The surface that the binder covered on its target, a flavin reductase family protein, was made largely of loops, bordered by short stretches of helix and strand. It offered small side chains, exposed backbone, aromatic rings and several arginines.

Target sequence: MKKKDEVSAFSYLDETIQRLSEPGLLLVSGNMKRANVMTIGWGLLGIFWSKPFFVVAVRPSRYTHKFIEKTRDFTVNVPGRGMEETVAYCGTVSGRDRDKFEERGLTMLPSRRVSSPIIEECIINYECRVAYKTIVNIEELSSSILSLCYPYGDYHTLYFGEILTVHADEKLK

Starting binder, a 64-residue minibinder: MKSLREQVREALLEAPFNGEIEVHYRDKDGEPAVANFHKFDYDDDFIVDQLRKEAPGDDIKFRV

Computed backbone of the complex, before any changes:
């Protein structure tokens, strides 16, 4: 079991954004009996409604979308070095008919504040409660983003997740 | 013989980070067409479903 300490919401903002850019982060929703994981490459961290937030975007076609719609919470898990192939797998292969946690050796642990599990092997875990969601409105998108990101529709739901707690690997100090 | 899903998975996994796969096919009118899917923006389920709607034939080629 890796030792993690609770940290302030933005203590590792730079690390988180760098790894969101490459190789991606692992988004989890569900509970200890049944959860799904997918890779995300988009996100925002900041202050909204006087609280720290992690905003994530999920297409309705993604299996994880069903989980977040039910739990109204999620975790964002920052991969350690050497997890690049696992991150690629979780972004490529749907979890609809398989258990990606088992297939990739990812250990689910109970979260402290939300129903969605955290991933033990990851170096930072964000536990988030959905405070607001919205579906991307195509009438409000610039034409360049619409054509680049939505040529087949499948418009993202943006989940505004209030960050309730963050734990990070002791070694990151 | 690799299934369409296996071909999609292999192409997505081969693509570089921040890259995309380019899929060449014949559309419903028999015309050449190209679809692009950015890595991690779409999973194998979505791409397979989209291609089954758009490409009635078996002449589907992947470029990474």
């Amino acid at each position: 079991m890796k030792k993690k300490d609770e940290v302030s919401a933005f203590s590792y903002l730079d690390e988180t954004i760098q790894r969101l850019s490459e190789p991606g982060l692992l988004l989890v929703s569900g509970n200890m009996k049944r959860a799904n994981v997918m890779t995300i490459g988009w996100g925002l961290l900041g202050i909204f409604w006087s609280k720290p937030f992690f905003v994530v975007a999920v297409r309705p076609s993604r299996y994880t979308h069903k989980f977040i719609e039910k739990t109204r919470d999620f975790t964002v898990n920052v991969p350690g070095r050497g997890m690049e192939e696992t991150v690629a797998y979780c972004g490529t292969v749907s979890g609809r008919d398989r258990d990606k946690f088992e297939e990739r050796g990812l250990t689910m642990l109970p979260s402290r504040r939300v129903s969605s599990p955290i991933i033990e092997e990851c170096i930072i875990n964000y536990e988030c409660r959905v405070a607001y969601k919205t579906i991307v409105n195509i009438e409000e998108l610039s034409s360049s983003i619409l054509s680049l990101c939505y040529p087949y529709g499948d418009y993202h739901t943006l989940y505004f997740g209030e960050i309730l707690t963050v734990h990070a690997d002791e070694k990151l100090k | 013989m690799k299934s369409l899903r296996e071909q999609v998975r292999e192409a997505l996994l081969e693509a570089p980070f921040n890259g995309e796969i380019e899929v060449h096919y014949r559309d419903k009118d028999g015309e050449p067409a190209v679809a692009n899917f950015h890595k991690f923006d779409y999973d194998d389920d979505f791409i397979v479903d989209q291609l089954r709607k758009e490409a009635p034939g078996d002449d589907i080629k992947f470029r990474v």

Every structure and every verdict on binding came from computation, not measurement. Each variant was made by replacing binder residues in the incumbent, the best design up to that point.

Relative to the incumbent, F37->N was predicted to bind far worse. In the binder's second strand, F37 had rested against target Y152, which the smaller asparagine hardly reached. The neighbouring binder residue N36 also lost its backbone hydrogen bond to Y152, suggesting that the ring helped hold the strand in place.

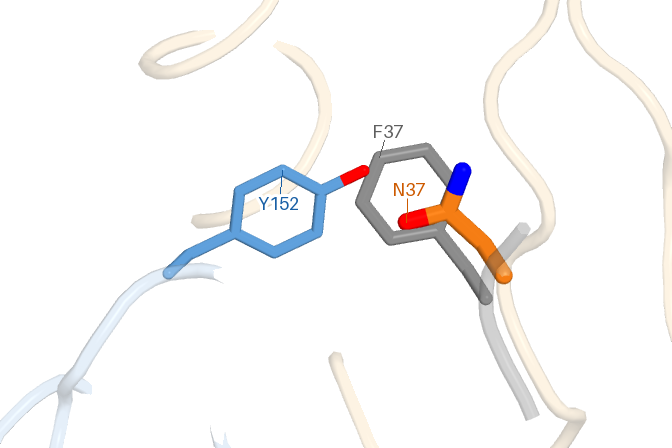
F37->N beside target Y152, with the old side chain in gray, the new one in orange and the target in blue. The close-ups each come from a single predicted structure, whose polar contacts are dashed; a bond that most other predictions lack is treated as absent in the text.

The computed affinity of the L12->N variant, set against the incumbent, came out far behind. Both side chains met target T92 from the first helix, but binder Y42 and D44 lost contacts after the replacement. A polar amide was probably a poor substitute for leucine against the threonine's methyl group.

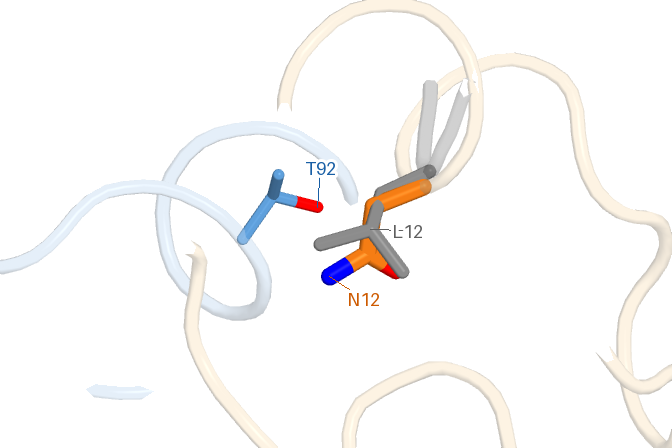
L12->N beside target T92.

Under F17->Y, predicted affinity held about steady, and the incumbent stayed. This loop residue kept its contact with target E22 and P23, left S21 and gained a hydrogen bond to the backbone of target E84. Gain and loss apparently cancelled.

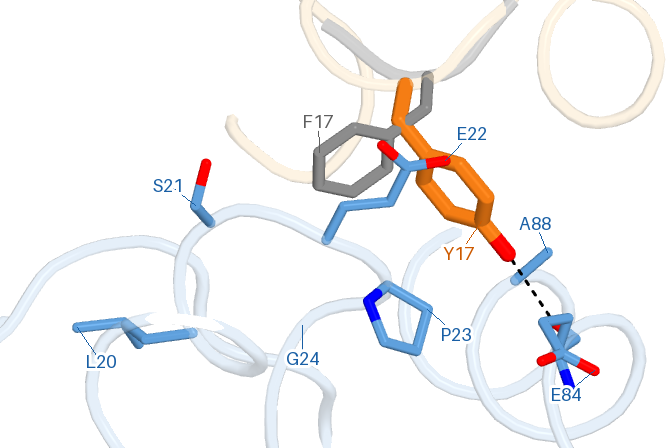
F17->Y among target S21, E22, P23 and E84.

Relative to the incumbent, F37->L + F40->Y was expected to bind worse. The tyrosine preserved the binder loop's contacts with target T39, A88 and G91 and added a hydrogen bond to the P23 backbone, but the leucine lost hold of target Y152. That loss echoed F37->N, although the effects of the two replacements could not be separated.

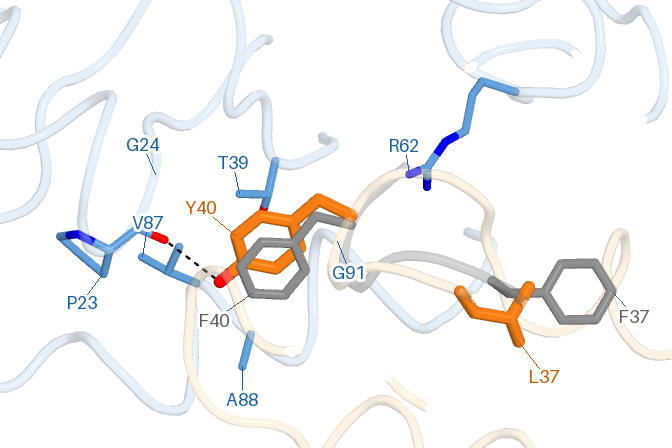
F37->L + F40->Y, with target P23, T39, A88 and G91.

The modelled affinity of the L13->A + Y42->R variant fell behind the incumbent's. Alanine withdrew a first-helix contact with target A88 and T92. In the loop, arginine formed a salt bridge with target D154, but put a positive charge beside target R59, to which the tyrosine had been hydrogen-bonded. Lost packing, repulsion or both could have been responsible.

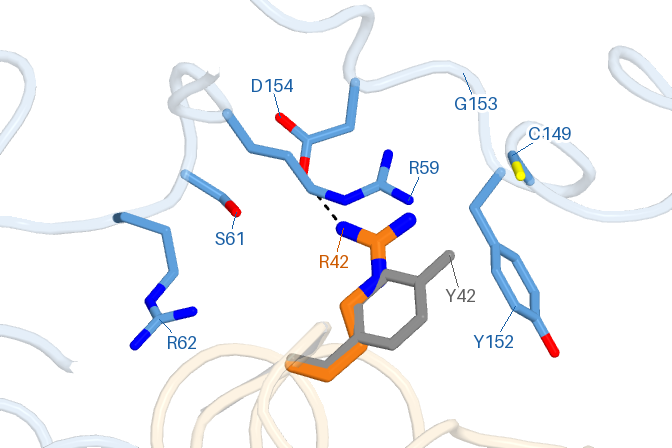
Y42->R among target R59, Y152 and D154.

Under D43->K, predicted affinity dropped sharply. The aspartate had lain in a binder loop against target R62 and S94, whereas the lysine variant could not be placed reliably on the target. Repulsion from R62 was a plausible cause, though there were no dependable new contacts to confirm it.

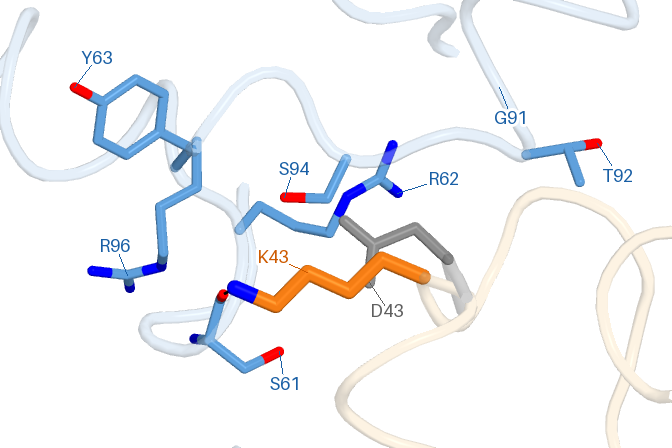
D43->K, with target R62, S94 and R96.

Relative to the incumbent, F46->Q was predicted to bind better, and it was carried forward. In the second helix, phenylalanine had touched target S61, Y152 and D154. Glutamine instead settled against target S61 and R62 and hydrogen-bonded to both, while binder D41 gained a hydrogen bond to target H156 and lost its backbone bond to R59. An amide seemed to suit this polar patch better than a ring did.

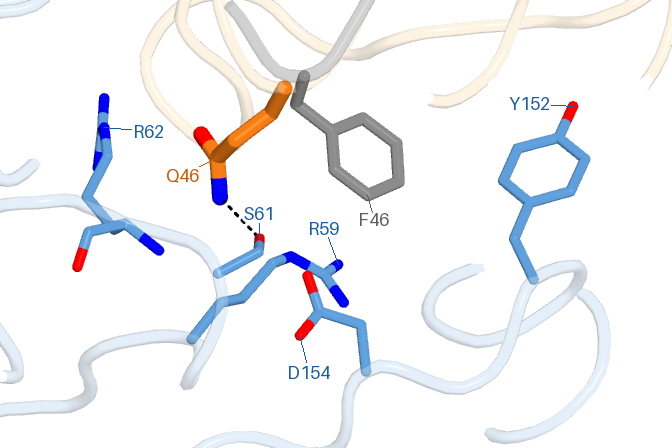
F46->Q among target S61, R62, Y152 and D154.

The computed affinity of the R9->V variant came out about even with that of the new incumbent, and the replacement was not kept. Valine maintained the first helix's contact with target T92 and V93 and removed a positive charge near target R98. Relieving that apparent repulsion brought no clear benefit.

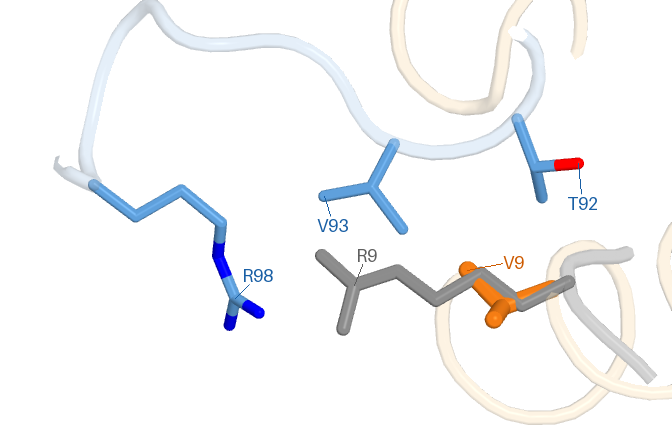
R9->V beside target T92, V93 and R98.

Under D41->E, modelled affinity went down. The longer acid kept the loop's salt bridge to target R59 and reached W42, but gave up the hydrogen bond to target H156, and binder F40 parted from target T39. Since the charge was unchanged, reach probably made the difference.

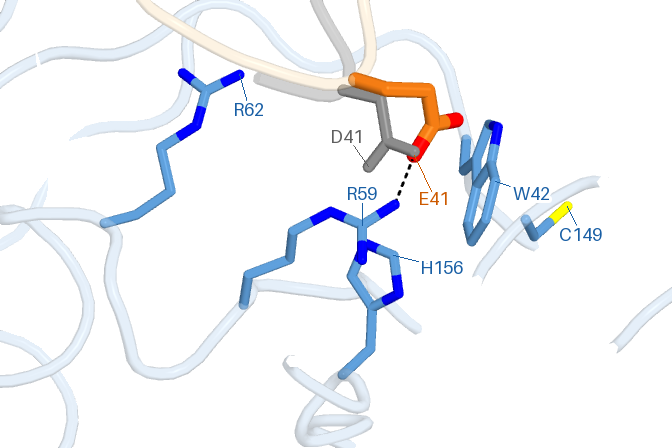
D41->E among target W42, R59 and H156.

Relative to the incumbent, R9->L was expected to bind far worse. Leucine only grazed target T92 and V93, and binder L13 and F40 lost packing as well. Valine had been tolerated, so loss of the charge was an unlikely cause; leucine's shape may instead have disturbed the seating of the helix.

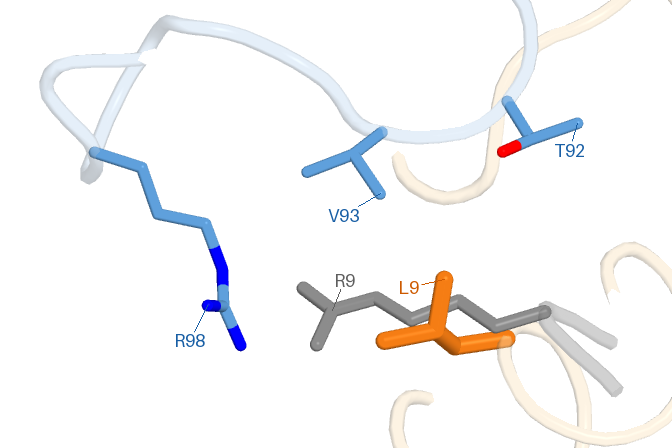
R9->L beside target T92, V93 and R98.

The predicted affinity of the D44->M variant trailed the incumbent's by a wide margin. At the start of the second helix, methionine retained the backbone-to-backbone hydrogen bond with target T92 and lay against T92 and V93, but lost the aspartate's bond to the S94 backbone. Binder R9 also came away from the target. Nonpolar contact apparently could not replace that polar anchor.

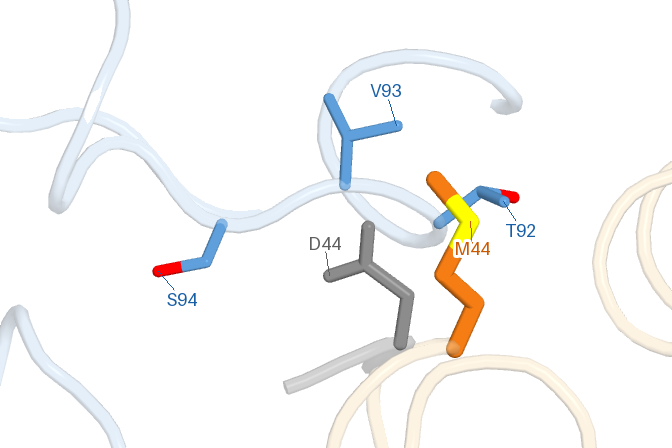
D44->M beside target T92, V93 and S94.

Under N36->P, computed affinity was essentially unchanged, and asparagine was retained. This second-strand position bonded to target Y152 through its backbone, and proline did the same, which probably explained the tolerance. New contacts made by binder F17, A35 and Y42 gave no evident advantage.

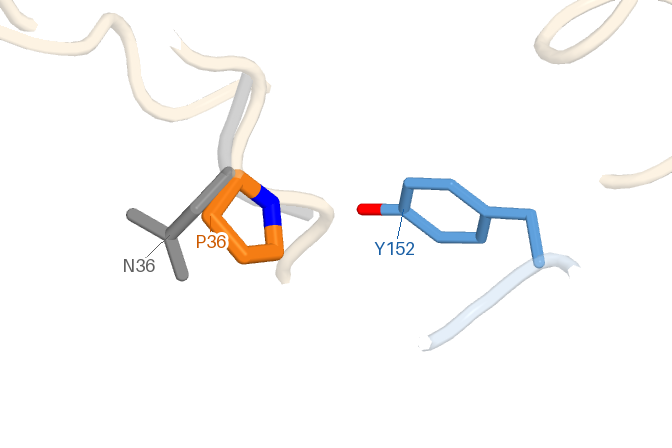
N36->P beside target Y152.

Relative to the incumbent, F17->P + N18->Q was predicted to bind better, and the pair joined F46->Q in a new incumbent. Proline kept the loop against target E22 and P23 but left S21. Where asparagine had merely brushed S21, the longer glutamine lay against it and hydrogen-bonded to the backbone of target G41. Binder D41 also gained contact with target W42. A stiffer loop, the longer reach or both might have helped.

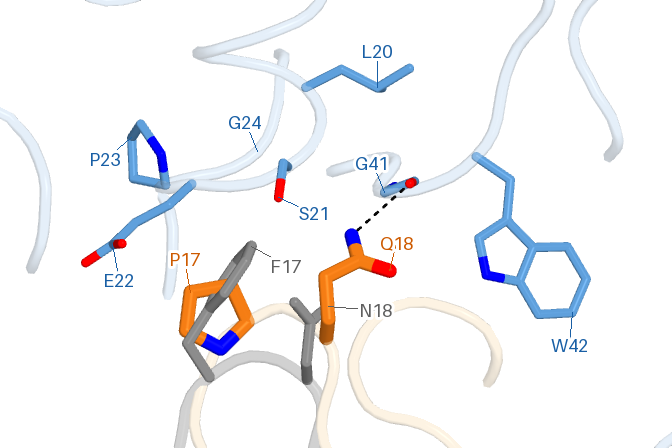
F17->P + N18->Q among target S21, E22, P23 and G41.

The modelled affinity of the F40->K + D43->E variant, set against this incumbent, came out far behind. Lysine bonded to the backbone of target S21 but abandoned A88 and G91, while binder P17 and Q18 lost earlier contacts. Glutamate kept a salt bridge to target R62 and added another to K100. Exchanging a well-packed ring for a charge was the likelier fault, though neither replacement was tested alone.

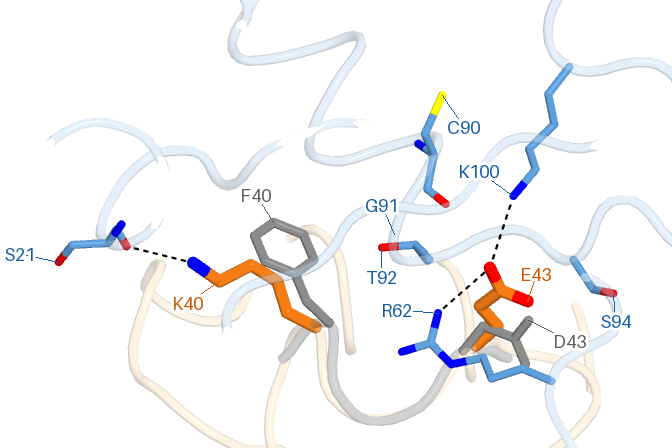
F40->K + D43->E, with target S21, R62, G91 and K100.

Under Q18->I, predicted affinity fell steeply. Isoleucine scarcely met target S21 and had no amide with which to bond to the G41 backbone. This single replacement supported a role for glutamine in the loop, while leaving the contribution of binder P17 unsettled.

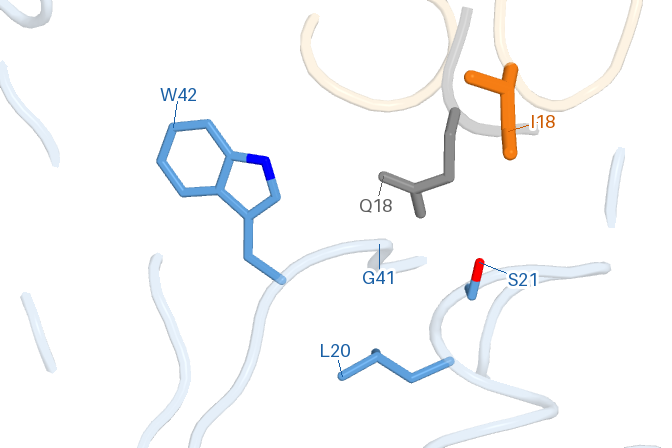
Q18->I beside target S21, G41 and W42.

Relative to the incumbent, Q46->A was expected to bind worse. Alanine lost the hydrogen bond to target S61 and the close fit against S61 and R62. The earlier predicted gain at this position therefore seemed to owe something to glutamine itself, beyond removal of the ring.

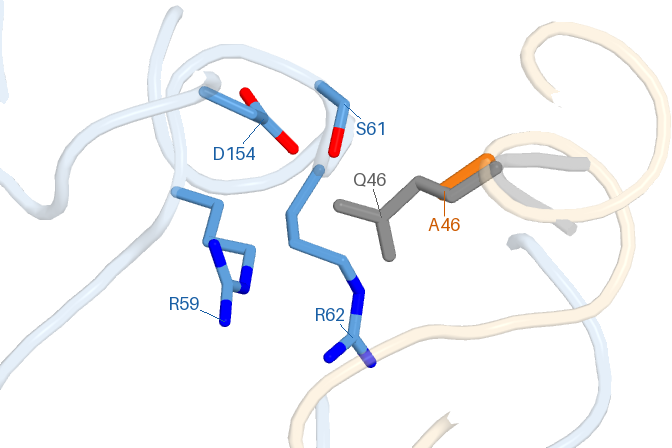
Q46->A beside target S61 and R62.

The best design overall carried F17->P + N18->Q + F46->Q. It was predicted to bind far better than the starting binder, and its interface was modelled with confidence.

Final sequence: MKSLREQVREALLEAPPQGEIEVHYRDKDGEPAVANFHKFDYDDDQIVDQLRKEAPGDDIKFRV

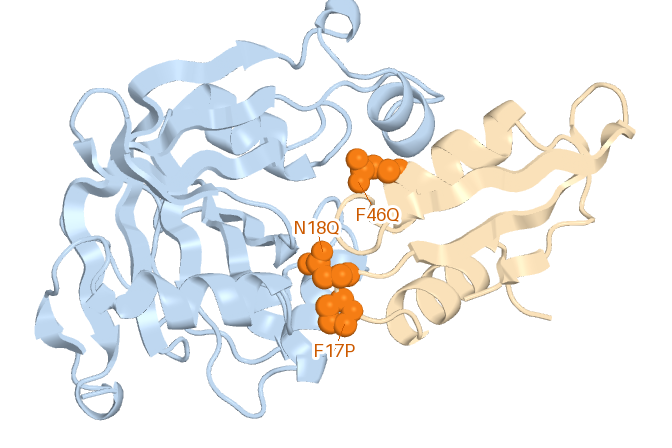
The whole final complex, with the target in pale blue, the binder in pale orange and the side chains of F17->P + N18->Q + F46->Q as orange spheres.

The predictions favored an interface centred on binder positions 40 to 46, with acids facing the target's arginines and exposed backbone. Binder D41 paired with target R59 and H156, D43 with R62, and D44 with the backbone of T92 and S94; binder D45, never varied, paired with target R96. Glutamine was favored at positions 18 and 46, where its amide could reach the target's G41 backbone and S61, respectively.

Around these polar contacts, the predictions favored nonpolar packing: an aromatic ring at binder position 37 against target Y152, and leucine at 12 against target T92. Binder L13 and F40, both against target A88, also appeared worth keeping, though they were changed only in paired replacements. There was some latitude for valine at 9, tyrosine or proline at 17 and proline at 36.

The changes to avoid, on this computed evidence, were positive charge in the loop from 40 to 43, a longer acid at 41, a small polar residue at 12 or 37, leucine at 9, and nonpolar side chains in place of the hydrogen-bonding ones at 18, 44 and 46.